# Reading a nanobody interface on bacterioferritin, one replacement at a time

A tryptophan in a helix is the most distinctive feature of this site: a broad aromatic surface with greasy neighbours on one side and acidic residues further along. The target is bacterioferritin from Pseudomonadota, possibly a single domain of it. The binder is a nanobody, which reaches its target mainly through three loops, CDR1, CDR2 and CDR3. Every structure and every outcome below is computed; nothing here has been measured at the bench.

Target sequence: MKGDVKIINYLNKLLGNELVAINQYFLHARMFKNWGLMRLNDVEYHESIDEMKHADKYIERILFFRRNPQLTGFRQTGDW

Starting nanobody: QVQLQESGGGLVQAGGSLRLSCTVSGRTDGYHVSGWFRQAAGKGREFVAAMWWYYDDTYHTDSVKGRFTISKDSAKNTMYLQMNSLKPEDTAVYYCAHGSVGTVSGNSIAEDNWGQGTQVTVSS

Co-folded model of the target and the binder:
């Protein structure tokens, strides 16, 4: 199960970064809106949504490897 | 609670350069954006540039792209605006701004703060 832990831990770090980015983009968008910068608000808001889609893919991959630990590559050097 | 102090304005000839500084003291945790706005005599305040403190993302209005660069020194809590190739239409009072909606953690207060402004005058 070492391969599962290593790749899942790596994906968890990436997911954490995406969750921070979601918050950054969303809150910056709303400050831009407060300042009347509606184009920047729209751009930053959609970036937040895009980061949410990235987080979604990391979550799916993490759950996939939890169900299929033999595919993490540490299971006796399998080819994936 | 956040206090902003601008400096670096002045009189400069067209084609010249100036560097504005804004010290942002009293920053707390949170997702902060800072930037520069300017206001020419008899006109509304307009956006110039903005940046994030925790990432390297920057934004510049189109009329200053390639001439102005916003940057930061996080250790000094200082934001900069490097202004090159200055034109008479850049003449304005420049304001630094700092904002936060408040908190992801619940420990920050919402902020919308503006400096007192620094005059930039570009002559021919």
């Amino acid at each position: 199960m070492k391969g599962d832990v290593k790749i899942i831990n790596y994906l968890n770090k990436l997911l954490g970064n995406e969750l921070v980015a979601i918050n950054q983009y969303f809150l910056h968008a709303r400050m831009f809106k407060n300042w009347g910068l509606m184009r920047l608000n729209d751009v930053e808001y959609h970036e937040s949504i895009d980061e949410m889609k990235h987080a979604d893919k990391y979550i799916e991959r993490i759950l996939f490897f939890r169900r299929n630990p033999q595919l993490t590559g540490f299971r006796q050097t399998g080819d994936w | 609670q956040v206090q902003l102090q601008e400096s670096g304005g002045g009189l400069v000839q067209a084609g010249g350069s100036l560097r504005l500084s804004c010290t942002v003291s009293g920053r707390t945790d949170g997702y902060h954006v800072s930037g520069w706005f300017r206001q020419a005599a008899g006109k509304g305040r307009e956006f110039v540039a903005a940046m994030w403190w925790y990432y390297d993302d920057t934004y510049h209005t189109d009329s200053v792209k390639g001439r102005f660069t916003i940057s930061k020194d996080s250790a000094k809590n200082t934001m900069y605006l490097q202004m090159n190739s200055l034109k008479p239409e850049d003449t304005a009072v420049y304001y630094c701004a700092h904002g936060s909606v408040g908190t992801v953690s619940g420990n920050s207060i919402a902020e919308d703060n503006w400096g007192q402004g620094t005059q930039v005058t570009v002559s021919s």

Numbering runs sequentially along each chain. The tryptophan is target Trp35. Around it lie Leu27, Met31, Phe32, Leu37 and Leu40, with His28 among them and Glu44 and Glu47 at the acidic end. In the starting model, binder Val33, Phe37, Ala97 and Trp114 pack against Trp35, while binder Asp112 hydrogen-bonds to Asn34 and Trp35. This design is the first running best.

## p.Gly99Ser

As long as p.Gly99Ser is included, the binder is predicted to track the running best closely, so the starting design stays in place. Residue 99 is in CDR3. Glycine only grazes target Met31 and Trp35; serine packs on Trp35. Elsewhere, Tyr31 loses Asn23 and Gln24, and His32 loses its backbone hydrogen bond to His28, while Trp52 gains Met31. The small gains and losses may roughly cancel.

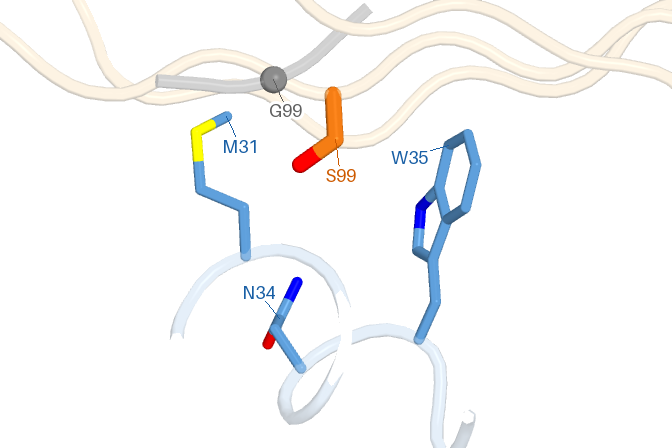
The p.Gly99Ser replacement, with the old side chain in gray, the new one in orange and target Met31, Asn34 and Trp35 in blue. Throughout, dashed lines are the polar contacts of just the one model drawn; the text goes by what most predictions agree on, which may be fewer bonds.

## p.Tyr31Pro/p.Tyr55Phe

Engagement of the target by the p.Tyr31Pro/p.Tyr55Phe variant is predicted to wane, and the starting design remains the running best. Tyr31, in CDR1, packs on target Asn23, Gln24 and Leu27; Tyr55, in CDR2, packs on Gln24. The variant's modelled placement is too uncertain to compare contacts. Proline does lack the aromatic ring of Tyr31, a plausible loss, but the two replacements cannot be separated.

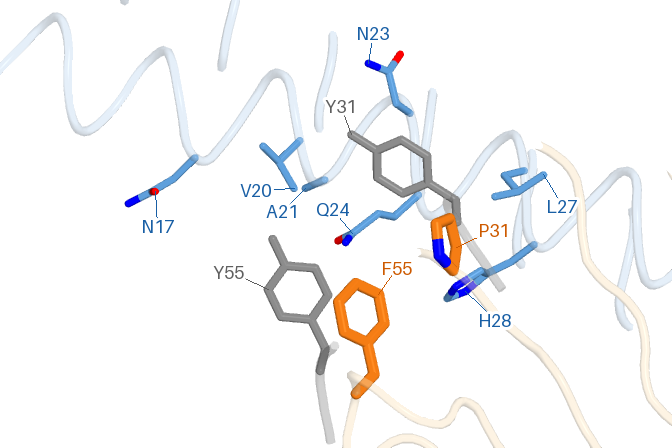
The p.Tyr31Pro/p.Tyr55Phe replacements near target Asn23, Gln24 and Leu27.

## p.Tyr55Trp/p.Val101Ala/p.Asp112Ala

Once p.Tyr55Trp/p.Val101Ala/p.Asp112Ala is in the sequence, affinity is expected to be lower. The starting design is kept. In that design, Tyr55 packs on target Gln24, CDR3 Val101 covers Leu27 and Met31, and CDR3 Asp112 hydrogen-bonds to Asn34 and Trp35. No reliable pose shows what replaces these contacts. Alanine's side chain cannot hydrogen-bond, so the loss of Asp112 may contribute, though three replacements share the result.

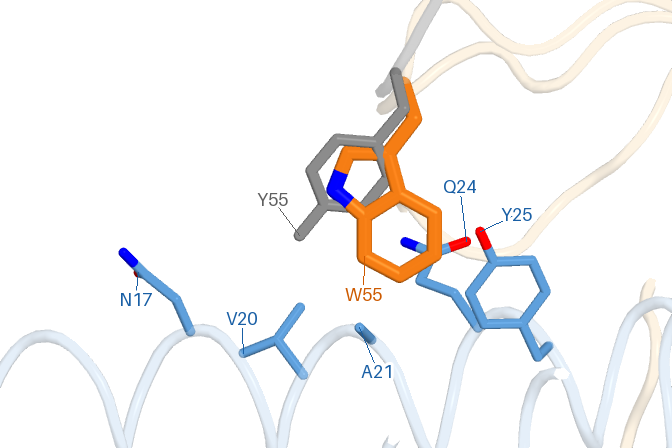
The p.Tyr55Trp replacement near target Gln24 and Tyr25, with the variant laid onto the earlier design's pose.

## p.Tyr31Ile

What p.Tyr31Ile does to predicted binding is leave it about as it was, and the starting design carries on. Isoleucine keeps the packing on target Gln24 and Leu27, exchanging Asn23 for His28. Around it, Trp52 gains Phe32 and Tyr55 gains His28, but His32 loses its backbone hydrogen bond to His28, Phe37 loses Leu37 and Ala50 loses Phe32. A greasy side chain of moderate size seems able to stand in for the tyrosine here.

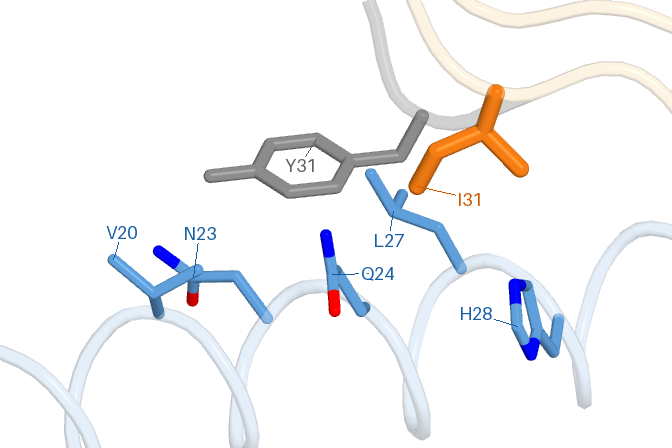
The p.Tyr31Ile replacement beside target Gln24, Leu27 and His28.

## p.Tyr31Trp

In our computational screen, p.Tyr31Trp is predicted to weaken binding, so the starting design still stands. The tyrosine it replaces packs on target Asn23, Gln24 and Leu27. Tryptophan is aromatic too, but bulkier, and the model finds no dependable position for the complex. Excess size is a reasonable suspicion; the contacts cannot confirm it.

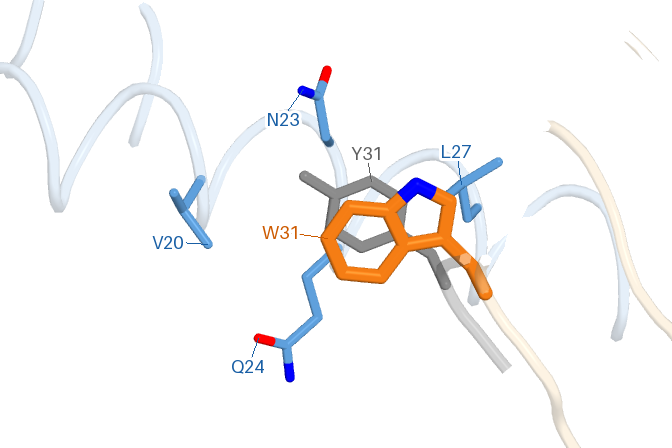
The p.Tyr31Trp replacement near target Asn23, Gln24 and Leu27.

## p.Trp52Tyr/p.His98Ile/p.Asp112Gln

Binding with p.Trp52Tyr/p.His98Ile/p.Asp112Gln is predicted to worsen, leaving the starting design as the running best. There, CDR2 Trp52 packs on target Gln24, Tyr25 and His28 and hydrogen-bonds to His28. CDR3 His98 brushes Trp35, and Asp112 hydrogen-bonds to Asn34 and Trp35. The variant's pose is not trustworthy enough to trace these contacts. Glutamine is polar but lacks aspartate's charge, which may matter; the shared result cannot settle it.

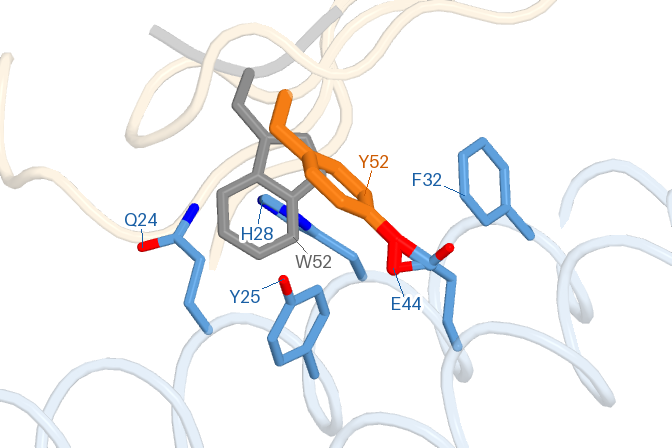
The p.Trp52Tyr replacement near target Gln24, Tyr25 and His28.

## p.Tyr55Gln/p.Asp57Arg/p.Ala110Pro

As long as p.Tyr55Gln/p.Asp57Arg/p.Ala110Pro is included, the binder is predicted to outbind the running best, and it takes over that role. In CDR2, Gln55 only skims target Gln24 and Tyr25, where Tyr55 packed on Gln24. Asp57 merely grazed Tyr25; Arg57 forms a salt bridge with Glu44. Residue 110, in CDR3, has no steady target contact before or after. Opposite charges offer a likely reason for the gain, but the three replacements arrive together. The improvement comes despite the loss of His32's backbone hydrogen bond to His28.

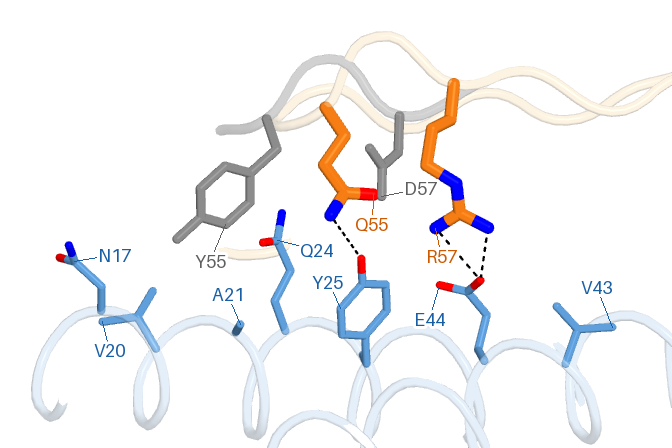
The p.Tyr55Gln/p.Asp57Arg replacements near target Gln24, Tyr25 and Glu44.

## p.Tyr31Leu/p.His32Leu

Engagement of the target by the p.Tyr31Leu/p.His32Leu variant is predicted to intensify, making this pair part of the running best. Both residues are in CDR1. Tyr31 packs on target Gln24 in the previous model, whereas Leu31 has no steady contact. His32 grazes His28, whereas Leu32 packs on both Leu27 and His28. A greasy side chain beside Leu27 plausibly helps, although the pair is not tested separately.

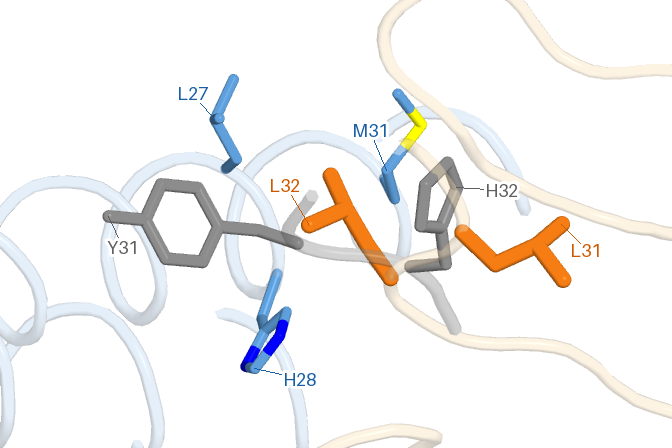
The p.Tyr31Leu/p.His32Leu replacements near target Leu27, His28 and Met31, with the old binder laid onto the new pose.

## p.Leu31Asn

Once p.Leu31Asn is in the sequence, affinity is expected to be higher, and asparagine is carried forward. Neither Leu31 nor Asn31 makes a steady target contact. The one recorded gain is elsewhere: framework Trp114 now packs on target Trp35. Polar asparagine may simply suit a position without a greasy partner better than leucine does, but the contacts do not establish why this variant wins.

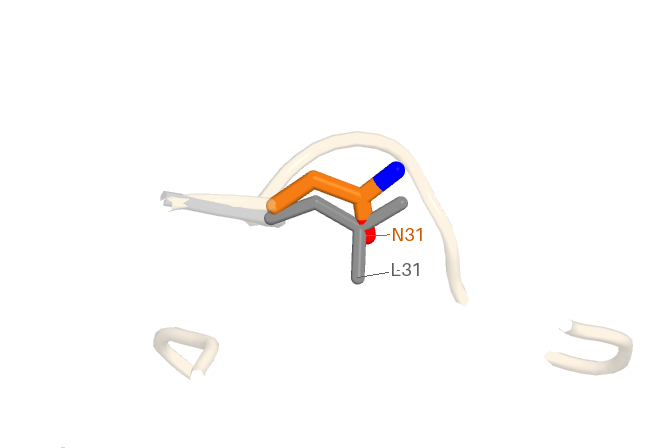
The p.Leu31Asn replacement, with no target residue close enough to be drawn.

## p.Gln55Met/p.His98Ile

What p.Gln55Met/p.His98Ile does to predicted binding is weaken it, so the running best keeps Gln55 and His98. In CDR2, Gln55 lightly touches target Tyr25 and His28, while Met55 packs on Tyr25. In CDR3, Ile98 grazes Trp35 much as His98 does. Nothing visible here explains the decline: one contact even looks fuller. More packing at a single residue does not guarantee a better interface.

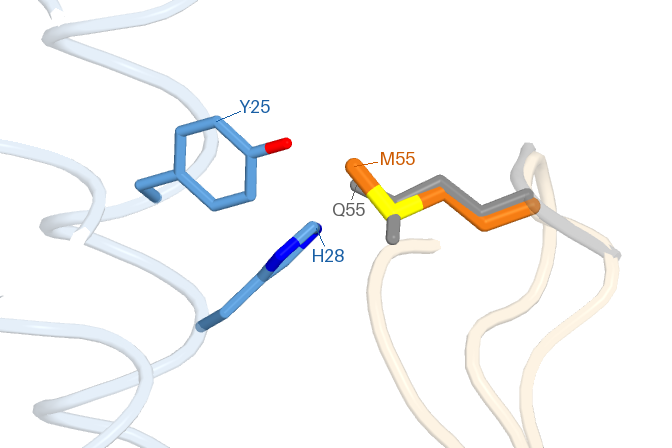
The p.Gln55Met replacement beside target Tyr25 and His28.

## p.Leu32Tyr/p.Ser34Tyr

In our computational screen, p.Leu32Tyr/p.Ser34Tyr is predicted to weaken binding by a large margin, and the running best is unchanged. Leu32 packs on target Leu27 and His28; Tyr32 has no steady contact. Residue 34, also in CDR1, only grazes Trp35 before and after. New contacts appear, including a hydrogen bond from Asn31 to His28 and packing of Val101 on Leu27, but they do not rescue the variant. Tyrosine may be too large for the place leucine fills.

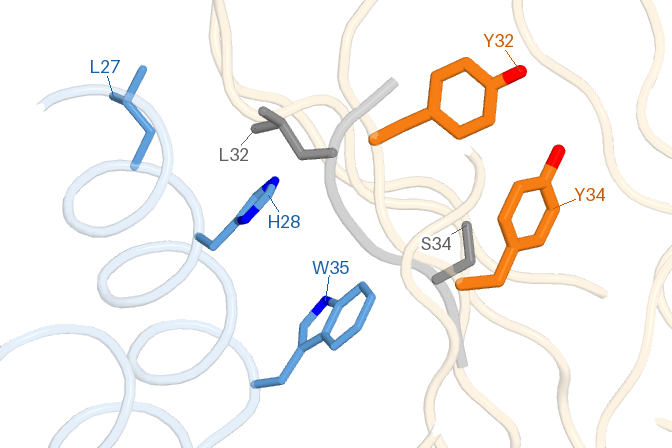
The p.Leu32Tyr/p.Ser34Tyr replacements near target Leu27, His28 and Trp35.

## p.Trp52Arg/p.Pro110Met

Binding with p.Trp52Arg/p.Pro110Met is predicted to improve, and both replacements join the running best. In CDR2, Trp52 packs on target His28, Phe32, Leu40 and Glu44 and hydrogen-bonds to Glu44. Arg52 packs on Tyr25 and His28 and forms a salt bridge with Glu44, while Arg57 gives up its own salt bridge there. In CDR3, Pro110 grazes Met31, but Met110 packs on Leu27 and Met31. Tyr54 also gains Ala21 and Gln24. Charge pairing and greasy packing both fit the gain; neither can be singled out.

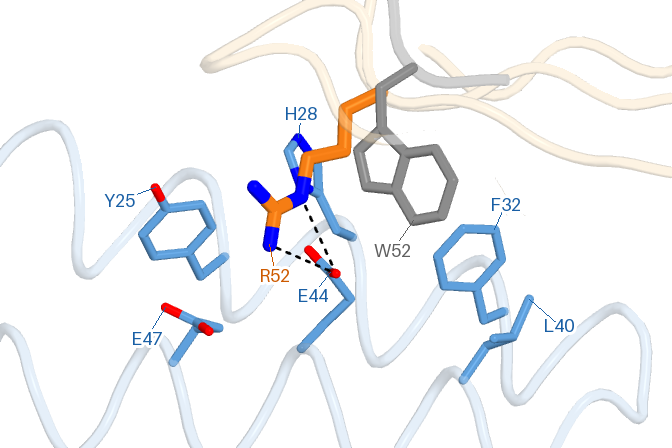
The p.Trp52Arg replacement near target Tyr25, His28 and Glu44.

## p.His98Phe/p.Glu111Lys/p.Asp112Arg

As long as p.His98Phe/p.Glu111Lys/p.Asp112Arg is included, the binder is predicted to underperform the running best by far, so none of the three is kept. All lie in CDR3. Phe98 still only brushes target Trp35, and Lys111 loses a faint touch on Met31. Asp112 packs on Met31 and Trp35 and hydrogen-bonds to Asn34 and Trp35. Arg112 keeps the Trp35 packing and hydrogen-bonds to the backbone of Asn34. Tyr54 loses Ala21, Gln24 and Tyr25. Reversing the charge at 112 is a likely liability, though not an isolated one.

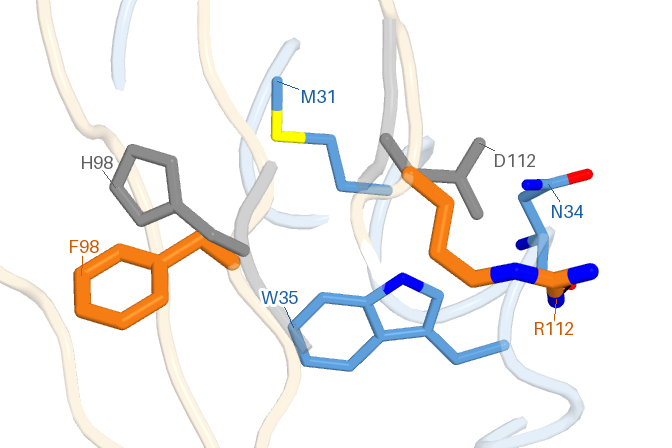
The p.His98Phe/p.Asp112Arg replacements near target Met31, Asn34 and Trp35.

## p.Asn31Asp/p.Leu32Ser

Engagement of the target by the p.Asn31Asp/p.Leu32Ser variant is predicted to wane sharply, and the running best stays put. Asp31 packs on target His28, where Asn31 only grazed Gln24. Leu32 packs on Leu27 and His28 and bonds to His28 through its backbone; Ser32 barely reaches His28. Arg57 regains a salt bridge with Glu44, yet Ala50 loses Phe32 and Tyr54 loses Ala21 and Gln24. Serine is probably too small and polar to cover Leu27, with the caveat that residue 31 changes too.

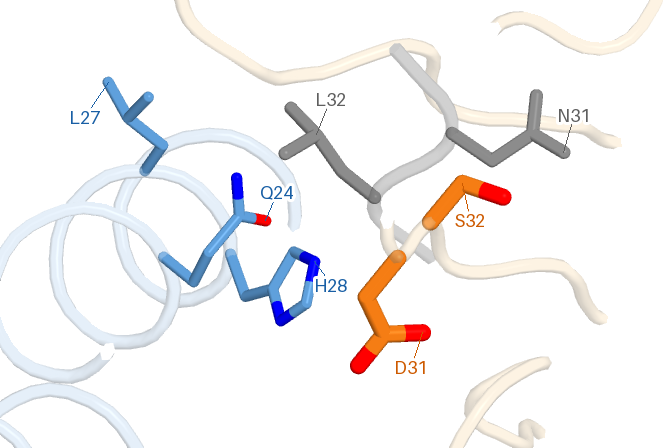
The p.Asn31Asp/p.Leu32Ser replacements near target Gln24, Leu27 and His28.

## p.Leu32Ile/p.Ser100Phe/p.Asp112Thr

Once p.Leu32Ile/p.Ser100Phe/p.Asp112Thr is in the sequence, affinity is expected to be far lower, so the running best is retained. Ile32 keeps leucine's packing on target Leu27 and His28 and its backbone hydrogen bond, and adds Met31. Phe100, in CDR3, grazes Met31 as Ser100 did. Thr112 keeps packing and a hydrogen bond at Trp35 but loses Asn34 and Met31. The absence of aspartate's charge may hurt, but the contacts cannot divide the blame.

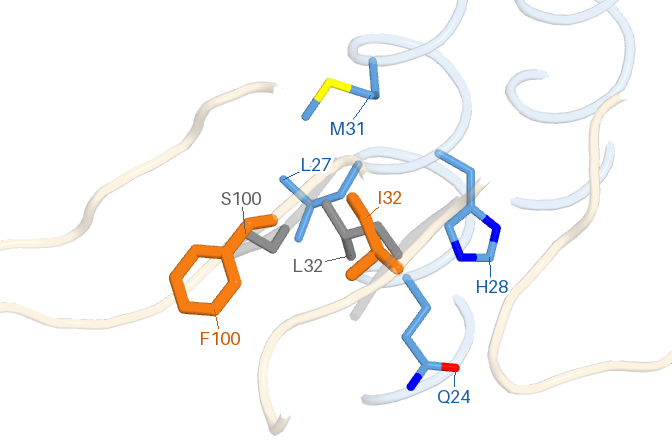
The p.Leu32Ile/p.Ser100Phe replacements near target Leu27, His28 and Met31.

## p.Asp112Trp

What p.Asp112Trp does to predicted binding is weaken it greatly, and Asp112 remains in the running best. This single replacement isolates the position. Trp112 packs on target Met31 but loses the hydrogen bonds to Asn34 and Trp35, along with the packing on Trp35. Framework Trp114 loses Trp35 as well. A large aromatic side chain apparently cannot do the work of a compact, charged one here.

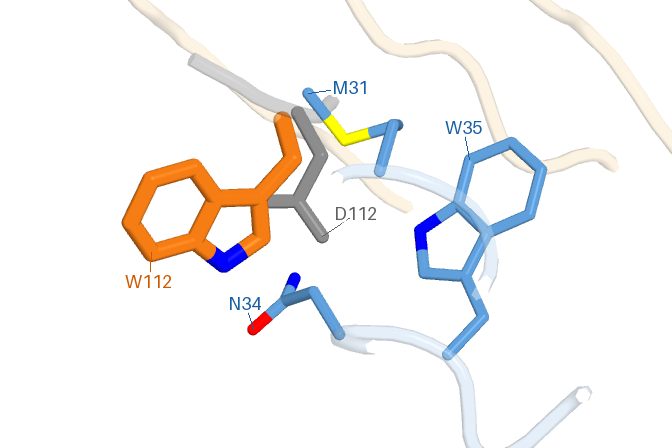
The p.Asp112Trp replacement near target Met31, Asn34 and Trp35.

## p.Glu111Ser

In our computational screen, p.Glu111Ser is predicted to leave binding about unchanged, so the running best keeps Glu111. Glutamate and serine both make only faint contact with target Met31. With so little at stake in the interface, removing the charge plausibly matters little.

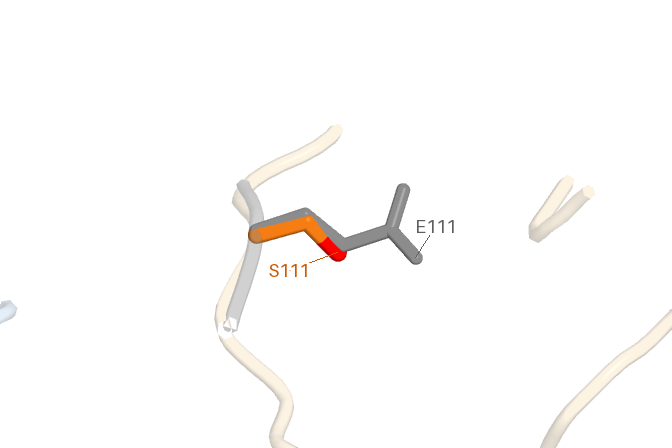
The p.Glu111Ser replacement, with no target residue close enough to be drawn.

## p.Val33Asn/p.Arg57Leu

Binding with p.Val33Asn/p.Arg57Leu is predicted to worsen by a wide margin, and the running best holds its place. CDR1 Val33 packs on target His28, Met31, Phe32 and Trp35, while Arg57 now forms a salt bridge with Glu47. The variant has no pose worth reading in detail. Still, asparagine puts polarity into a greasy pocket and leucine removes a charge partner; either could contribute.

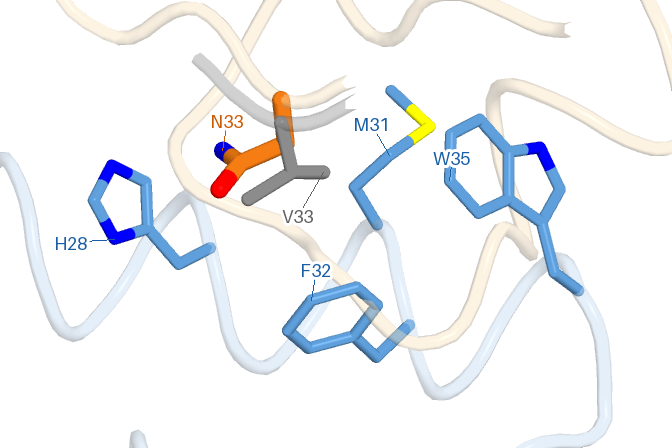
The p.Val33Asn replacement near target His28, Met31, Phe32 and Trp35, with the variant laid onto the earlier design's pose.

## p.Ala50Tyr/p.Arg57Tyr/p.Gly99Ser

As long as p.Ala50Tyr/p.Arg57Tyr/p.Gly99Ser is included, the binder is predicted to fall far below the running best, so all three are set aside. In CDR2, Tyr50 packs on target Phe32 and Leu40, more than Ala50 manages, but Tyr57 loses the salt bridge with Glu47. Ser99 packs on Met31. Meanwhile Val33 loses Met31, Arg52 loses Tyr25 and Tyr54 loses Ala21. The missing positive charge at 57 is one plausible cost among three simultaneous replacements.

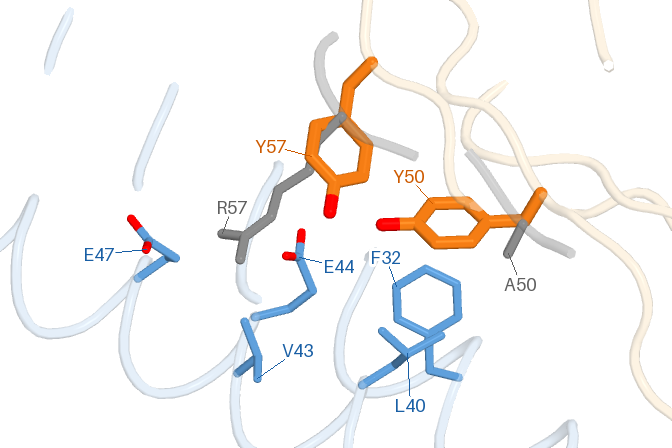
The p.Ala50Tyr/p.Arg57Tyr replacements near target Phe32, Leu40, Glu44 and Glu47.

## The overall best

The overall best is the variant that gained p.Trp52Arg/p.Pro110Met. Relative to the start it carries p.Tyr31Asn/p.His32Leu/p.Trp52Arg/p.Tyr55Gln/p.Asp57Arg/p.Ala110Met, and it is predicted to bind far better.

Final nanobody: QVQLQESGGGLVQAGGSLRLSCTVSGRTDGNLVSGWFRQAAGKGREFVAAMRWYQDRTYHTDSVKGRFTISKDSAKNTMYLQMNSLKPEDTAVYYCAHGSVGTVSGNSIMEDNWGQGTQVTVSS

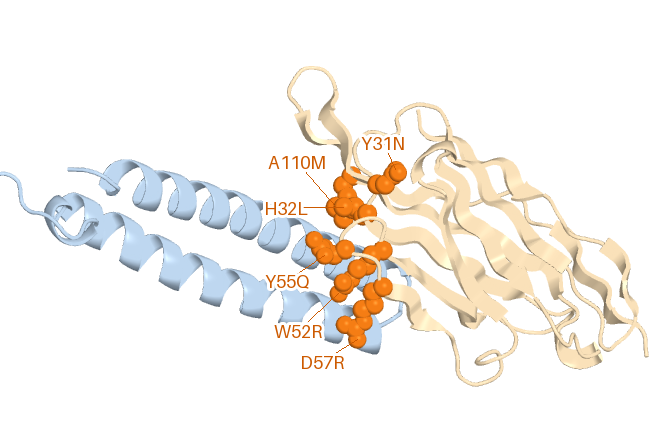
The whole final complex, with the target in pale blue, the binder in pale orange and the side chains that differ from the start as orange spheres.

## What this target wants from a binder

The predictions favor a greasy centre with charges placed around it. At the centre, Val33, Phe37, Ala97 and Trp114 meet target Trp35, and Leu32 and Met110 cover Leu27. Leucine is the favored choice at 32: tyrosine, serine and isoleucine all appear in much weaker variants, though always with companions.

Asp112 is the clearest position to protect. All five replacements tried there accompany a predicted loss, and tryptophan does so alone. A compact acidic side chain that hydrogen-bonds to Asn34 and Trp35 is favored.

Toward Glu44 and Glu47, the predictions favor arginine at 52 and 57. Both arrived in winning combinations, and both combinations that removed Arg57 fell far behind, so the support is consistent but not isolated.

At 31, asparagine beats leucine on its own, without an explanatory contact; tryptophan is best avoided. Gln55 is worth keeping, with less certainty. Residue 111 tolerates serine, and residue 99 did so in the starting design. Above all, a new contact is not proof of a better binder: several variants gained packing and were still predicted to lose.